The target was a 4a-hydroxytetrahydrobiopterin dehydratase from Betaproteobacteria, possibly a single domain of it. Its site was a mostly helical surface, and the binder was a 125-residue nanobody. All structures and effects on binding here were computed predictions, not measurements.

Target sequence: MAEFSGEWSVQKRPPRLARRYEFASYGATRGFLDDLAALSEQLGCYPDLNFARTHVNVSLGMNGEEPGTMERDFAMAADAIATRHAS

Starting nanobody: QVQLQESGGGLVQAGGSLRLSCAASGRTSFINAMGWFRQAPGKEREFVATINLRGGTTYYTDSVKGRFTISRDNAKNTVYLQMNSLKPDDTAVYYCAANPLWTDKTRRPSSYDYWGQGTQVTVSS

This is the structural model for those sequences.
């Protein structure tokens, strides 16, 4: 059972966990960004973000070649949040 | 994923007490909000209580303040609702809910991604 979407990529040099999200509107994109900010504060995990009107690229640094507990928790929560904004 | 199982419901006389439990299983480490909602026959599901799993902050609907207490045992991945001074109006199916985020919106059913199947509480007069 996958812990987070297979659309997350694991990069090795430098080690990062990354995903792109797309939304139907600016409002959905903004809502997702607001919720990600809250998620970051709750987990103490602060990704690099690159975004535009209808997409968000999320990138988390990793300390090793595999995601740790915090990166996996962030990715799973971000996926659930994104689903809530998908319409 | 995340599964929630409620227990502790039953029949009790007015003025009595019940303690509900909600055990969370699966991948639960990303869950930061848990709460209780209830639904009486013919009515919409309504907010009862919610707890922030990281800081312990709680909110209650006005009709249960002073009578109900929500609490958590993080080691057991379980949240409790202690219901004292029960009234016939408290009769409902009680649902446990969980969500990754704790916000001012966690008092709305639409803010929760994960739900249990419910446990019946019946308060006789």
């Amino acid at each position: 059972m996958a812990e987070f979407s297979g659309e997350w990529s694991v990069q090795k040099r430098p080690p990062r966990l990354a995903r792109r999200y797309e939304f139907a509107s600016y409002g959905a994109t903004r809502g997702f960004l607001d919720d990600l900010a809250a998620l970051s504060e709750q987990l103490g995990c602060y990704p690099d973000l690159n975004f535009a009107r209808t997409h968000v690229n999320v990138s988390l640094g990793m300390n090793g070649e595999e995601p740790g507990t915090m990166e996996r928790d962030f990715a799973m929560a971000a996926d659930a949040i994104a689903t809530r904004h998908a319409s | 994923q995340v599964q929630l199982q409620e227990s502790g419901g039953g029949l009790v006389q007015a003025g009595g007490s019940l303690r509900l439990s909600c055990a969370a299983s699966g991948r639960t480490s990303f869950i930061n909000a848990m709460g209780w909602f209830r639904q009486a026959p013919g009515k919409e599901r309504e907010f009862v209580a919610t707890i922030n799993l990281r800081g312990g902050t709680t909110y209650y609907t006005d009709s249960v303040k002073g009578r109900f207490t929500i609490s958590r045992d993080n080691a057991k991945n379980t949240v409790y609702l202690q219901m004292n001074s029960l009234k016939p109006d408290d009769t409902a199916v009680y649902y446990c809910a969980a969500n990754p985020l704790w916000t001012d919106k966690t008092r709305r059913p639409s803010s929760y991604d994960y739900w249990g199947q419910g446990t019946q509480v019946t308060v006789s007069s």

Numbering runs sequentially along each chain, not by an antibody scheme. Target residues are always identified as such; all others belong to the nanobody. Each mutant was made from the parent sequence, meaning the best design up to that point.

## Mutant 1: S29F, R54W

In CDR1, S29 hydrogen-bonded to target D73. In CDR2, R54 lay against target Q42 and L43 and hydrogen-bonded to that glutamine's backbone. Together, S29F and R54W probably left the nanobody binding less tightly. No reliable pose emerged, perhaps because two bulky rings had displaced polar contacts.

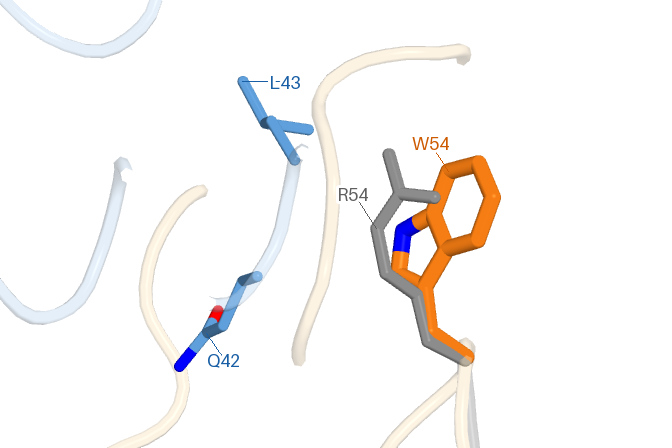
R54W near target Q42 and L43, overlaid on the parent's pose, with the old side chain gray, the new one orange and target residues blue. In every panel, a dashed line is a polar contact in that particular model; only those that persist from model to model count as bonds in the text.

## Mutant 2: R54Q, L101P

R54 was changed along with CDR3's L101, which nestled among target D35, A38, L39 and I81. The pair greatly weakened predicted affinity, and the nanobody could not be placed with confidence. Proline may have bent the loop and left that largely nonpolar patch uncovered.

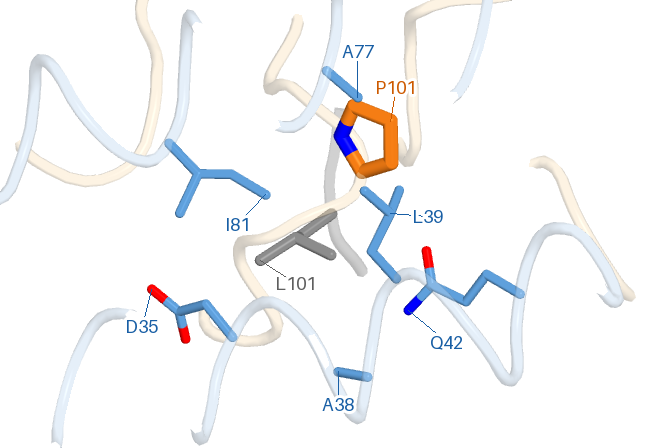
L101P overlaid on the parent's pose, near target D35, A38, L39 and I81.

## Mutant 3: F30Y, P100Q, L101M

F30 in CDR1 rested on target D73, M76 and A77, while CDR3's P100 met target A77 next to L101's patch. With these mutations, expected affinity fell sharply. The pose was uncertain; a polar glutamine and a flexible methionine may have fitted this surface poorly.

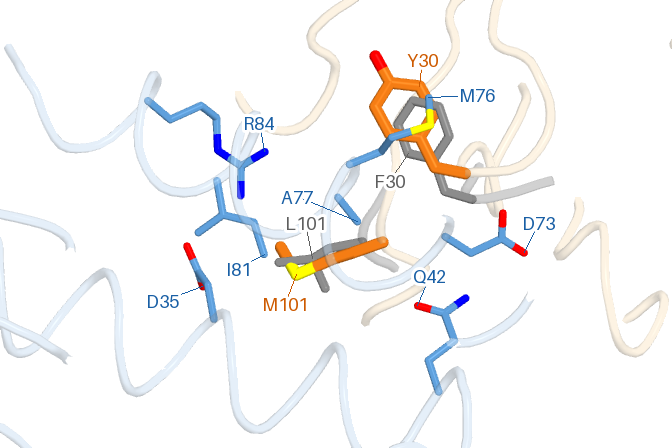
L101M and F30Y with target D35, D73, M76, A77 and I81.

## Mutant 4: M34T

M34, in CDR1, had no consistent target contact. Set against the parent sequence, M34T was about equal in predicted binding and was not kept. Threonine made no steady contact either, and N32 and R54 stopped packing against target Q42, apparently at little cost.

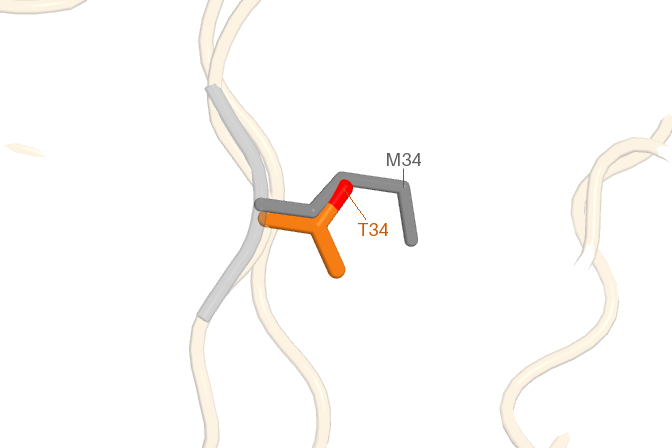
M34T, with no target residue close enough to draw.

## Mutant 5: W102Y

W102 in CDR3 hydrogen-bonded through its backbone to target Q42. W102Y probably left the nanobody binding about as tightly, and was not adopted. N32 lost its contact with target Q42, but the hydrogen bond survived, as suits a bond made by the main chain.

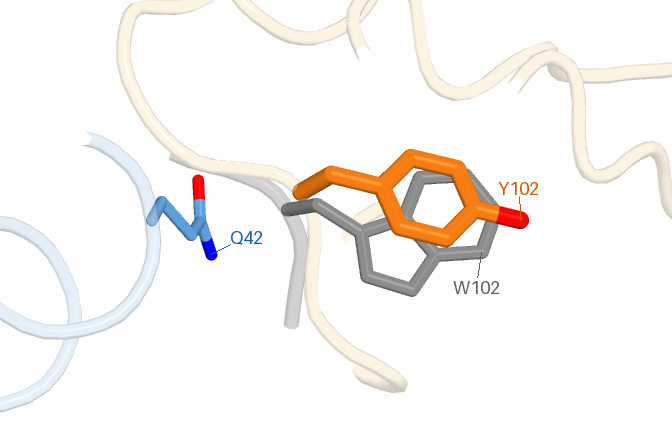
W102Y beside target Q42.

## Mutant 6: F30Y, S111Y

F30 covered target D73, M76 and A77, and CDR3's S111 grazed target R84. These mutations left predicted affinity about as it was, so the parent sequence stayed. Both tyrosines reproduced the old contacts, suggesting that position 30 had room for a hydroxyl.

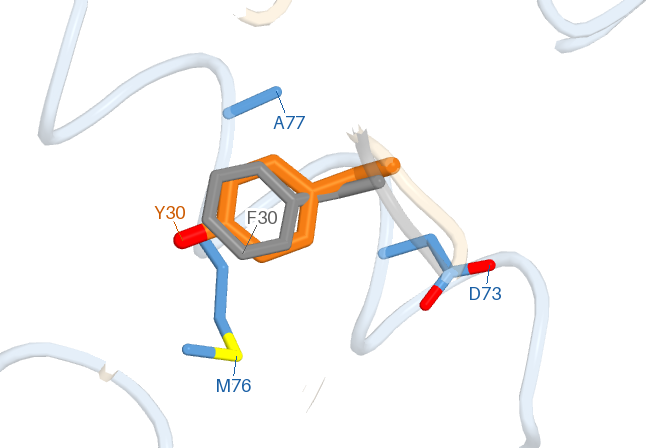
F30Y against target D73, M76 and A77.

## Mutant 7: L101N, W102H

L101 filled the patch around target L39, and W102's backbone held target Q42. With both replaced, expected affinity dropped steeply, and no dependable pose was found. Asparagine is near leucine in size but polar, so a lost hydrophobic contact was a plausible cause, though histidine may have contributed.

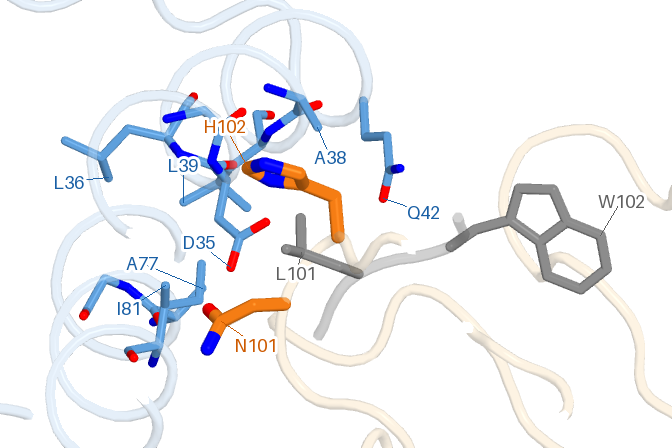
L101N and W102H overlaid on the parent's pose, near target D35, L39, Q42 and I81.

## Mutant 8: F30R

F30's ring lay across target D73, M76 and A77. Compared with the parent sequence, F30R was far inferior in predicted binding and had no convincing pose. Although arginine might have paired with the aspartate, this spot seemed to need a ring over the methionine and alanine.

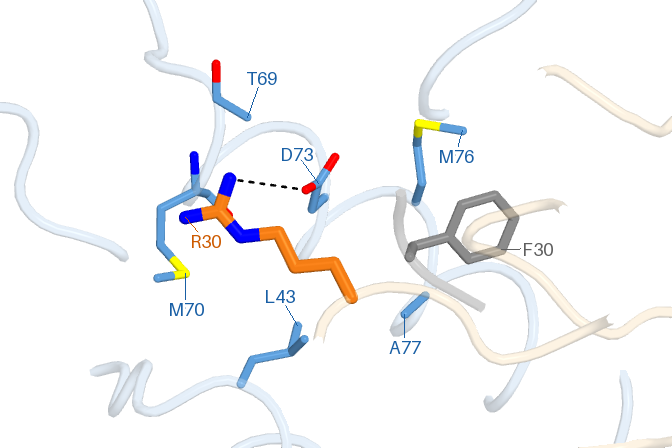
F30R near target D73, M76 and A77.

## Mutant 9: N32F, P100V, T106V

N32 in CDR1 touched target Q42, P100 touched target A77, and CDR3's T106 had no steady contact. The three mutations probably tightened binding, and this became the parent sequence.

V100 reached target A77, A80 and I81, and its backbone hydrogen-bonded to target Q42. F32 stayed against that glutamine while R54's packing on it lapsed; D113 gained target A80, and V106 remained off the interface. Valine's branched side chain and the backbone NH that proline lacks offered a likely explanation, but no mutation was tested alone.

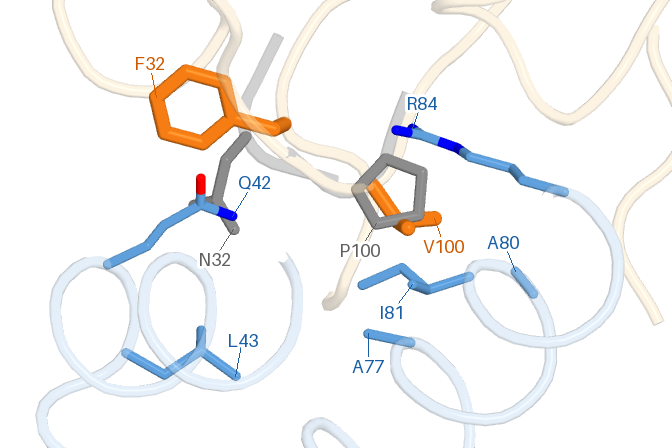
P100V and N32F with target Q42, L43, A77, A80 and I81.

## Mutant 10: T103D

T103 in CDR3 made no lasting target contact. T103D improved predicted affinity and was carried forward. The aspartate sat near target D35, a like charge, while F32 gained target L43 and L101 lost target I81. These contacts did not readily explain the gain.

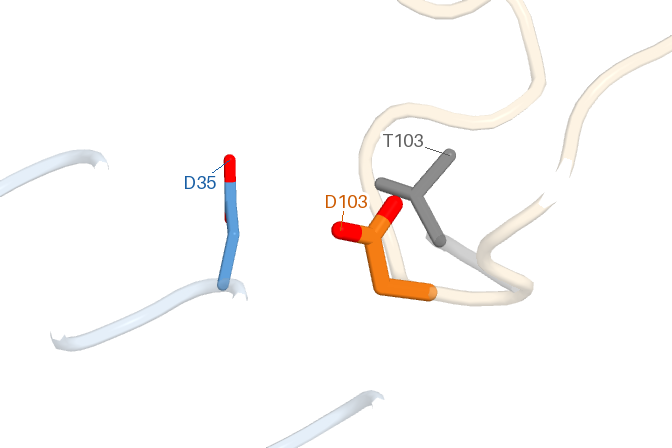
T103D near target D35.

## Mutant 11: R27L, L101Y

R27 in CDR1 formed a salt bridge with target D73 and leaned on target R72 and M76. L101 touched target D35, A38 and L39. With R27L and L101Y, expected affinity decreased greatly and the pose became unreliable. The lost charge, an oversized ring at 101, or both could have been responsible.

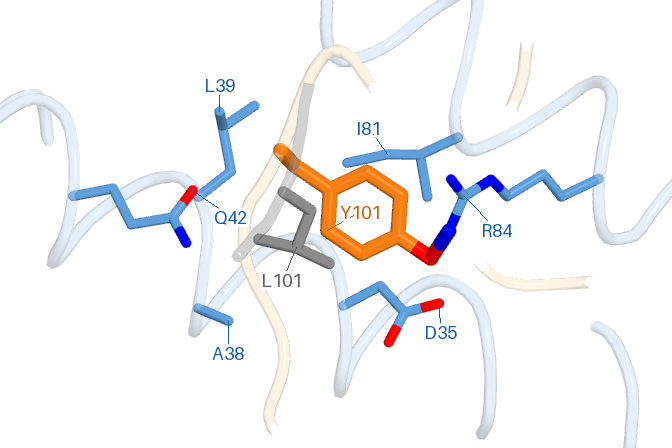
L101Y near target D35, A38, L39 and I81.

## Mutant 12: F32Y, V100P, L101V

F32 contacted target Q42 and L43, V100 spanned target A77, A80 and I81, and L101 sat by target L39. Against the parent sequence, this mutant's predicted binding was far poorer, with no trustworthy pose. Restoring proline removed a backbone NH, and valine may have been too short at 101.

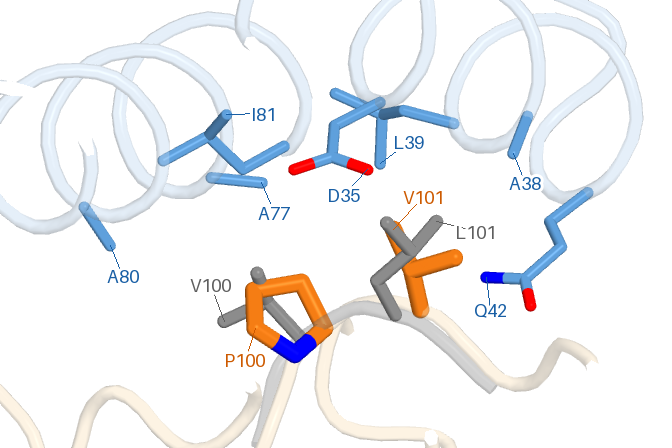
V100P and L101V with target L39, Q42, A77, A80 and I81.

## Mutant 13: R27N, R54L, D113Q

R27 and CDR3's D113 formed salt bridges with target D73 and R84 respectively, while R54 only brushed target L43. The mutations probably left binding much weaker. N27 kept just target M76, Q113 just target A80, and L54 nothing steady. F30 lost target D73, although L101 regained target I81. Losing both salt bridges was the likeliest cause.

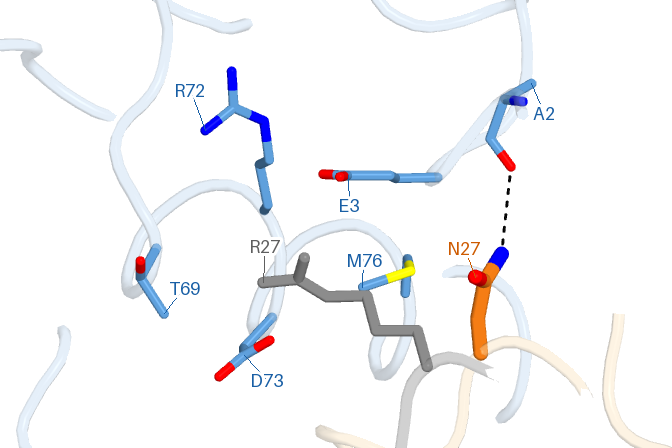
R27N near target E3, R72, D73 and M76.

## Mutant 14: F32Y, L101I, D103T

F32 lay on target Q42 and L43, L101 on target D35, A38 and L39, and D103 near target D35. This combination weakened predicted affinity severely. Y32 lost target L43, and I101 traded target A38 for target I81 and R84. T103 had no steady contact. Undoing T103D presumably cost something, and isoleucine's different branching may have added to it.

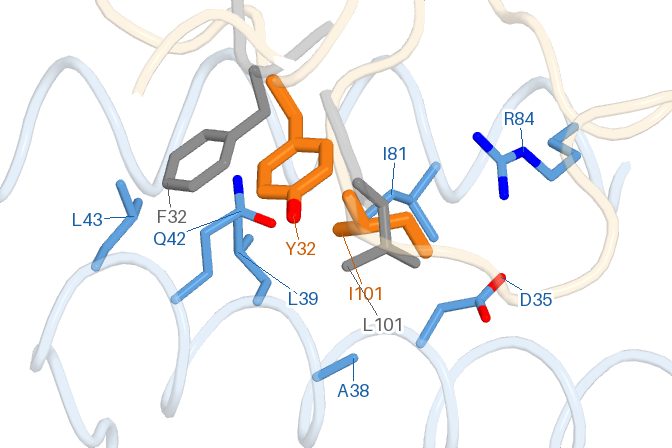
L101I and F32Y with target A38, L39, Q42, L43 and I81.

## Mutant 15: R27M, S29T

Both old residues engaged target D73, R27 by a salt bridge and S29 by a hydrogen bond. With these mutations, expected affinity decreased. T29 preserved the hydrogen bond, M27 touched target E3 and M76, and L101 reached target I81. The missing salt bridge was therefore the stronger suspect.

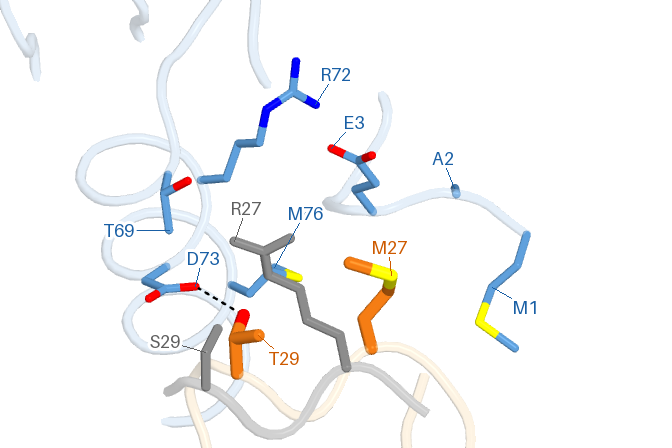
R27M and S29T with target E3, D73 and M76.

## Mutant 16: N99A, S111G

In CDR3, N99 skimmed target R84, and S111's backbone now hydrogen-bonded to it. The mutant surpassed the parent sequence in predicted binding and replaced it. Both contacts persisted, L101 recovered target I81, and K105 came near the like-charged target R84. Smaller side chains may have let the loop settle closer.

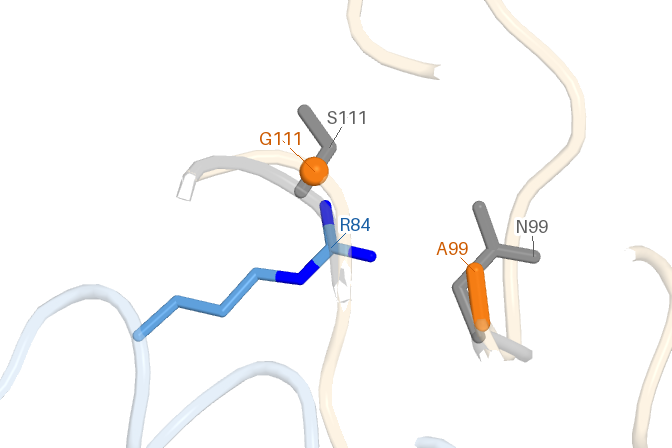
S111G and N99A beside target R84.

## Mutant 17: F30Y, A99G

F30 rested on target D73, M76 and A77, and A99 scarcely met target R84. F30Y with A99G probably made binding tighter, and both were kept. The contacts were unchanged and gave no explanation. F30Y had seemed neutral in mutant 6, which hinted at a role for glycine without isolating it.

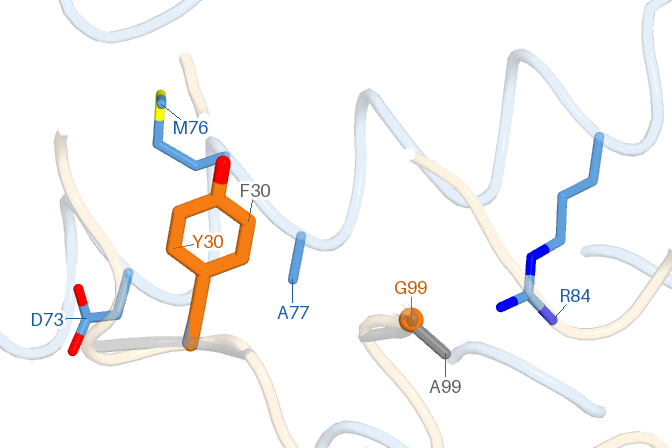
F30Y and A99G with target D73, M76, A77 and R84.

## Mutant 18: G99F, G111D, Y112I

G111's backbone hydrogen-bonded to target R84, which its CDR3 neighbors G99 and Y112 touched only lightly. These mutations greatly reduced predicted affinity. D111 lost that bond and formed no salt bridge, I112 remained marginal, and F99 had no steady contact. D113 and Y114 gained packing, but V100 lost target A80 and R27 lost a hydrogen bond to target T69's backbone. Replacing both glycines may have distorted the loop.

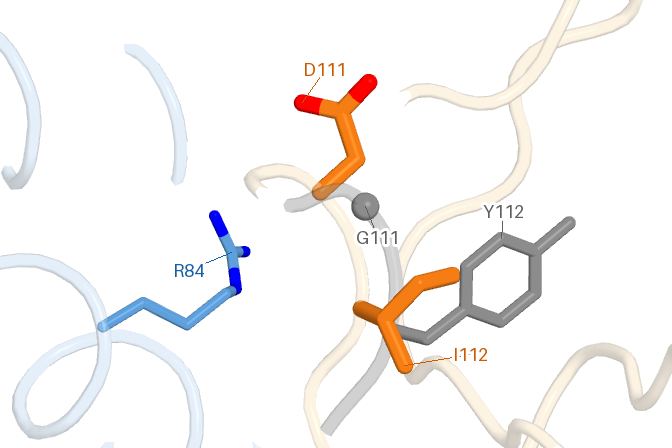
G111D and Y112I beside target R84.

## Mutant 19: F32L, K105R

F32 touched target Q42 and L43. K105 in CDR3 formed a salt bridge with target D35 and lay near target R84. With F32L and K105R, expected affinity stayed about level, and neither was kept. R105 preserved the salt bridge, consistent with charge mattering more than shape, while L32 retained only target Q42. V100 lost its hydrogen bond to that glutamine, and R54 gained one to the glutamine's backbone.

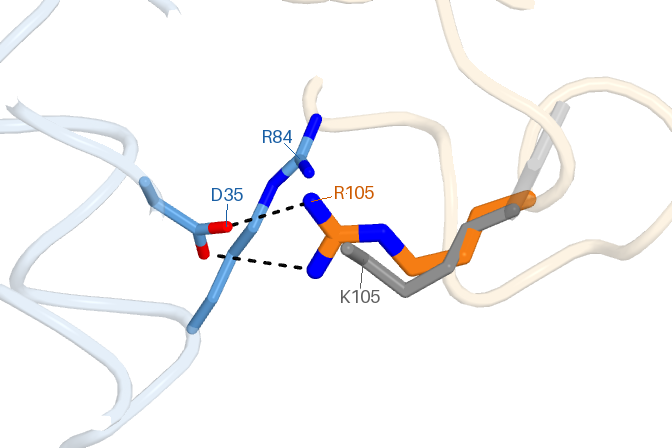
K105R with target D35 and R84.

## The final design

Mutant 17 was the best overall, with a confidently modelled interface and far better predicted binding than the start. It carried F30Y, N32F, N99G, P100V, T103D, T106V and S111G.

Final nanobody: QVQLQESGGGLVQAGGSLRLSCAASGRTSYIFAMGWFRQAPGKEREFVATINLRGGTTYYTDSVKGRFTISRDNAKNTVYLQMNSLKPDDTAVYYCAAGVLWDDKVRRPSGYDYWGQGTQVTVSS

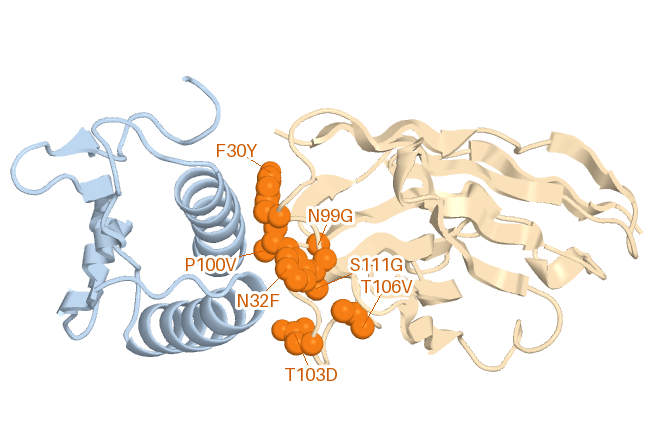
The final complex, with the target pale blue, the nanobody pale orange and side chains that differ from the start as orange spheres.

## What this target wants

The predictions favored a hydrophobic center: phenylalanine or tyrosine at 30 over target M76 and A77, valine at 100 on target A77, A80 and I81, and leucine at 101 by target A38 and L39. Position 32 took phenylalanine or leucine against target Q42, which also bonded to the backbone at 100 and 102.

Around that center they favored complementary polar groups: R27 facing target E3 and D73, a hydroxyl at 29 for target D73, lysine or arginine at 105 for target D35, and D113 for target R84. The best design also had glycines at 99 and 111, and an aspartate at 103 whose benefit remained unexplained.

They argued against arginine at 30, uncharged residues at 27, and enlarging 99 and 111 together. Every mutant that replaced L101 fared far worse in predicted binding, though each also carried other mutations.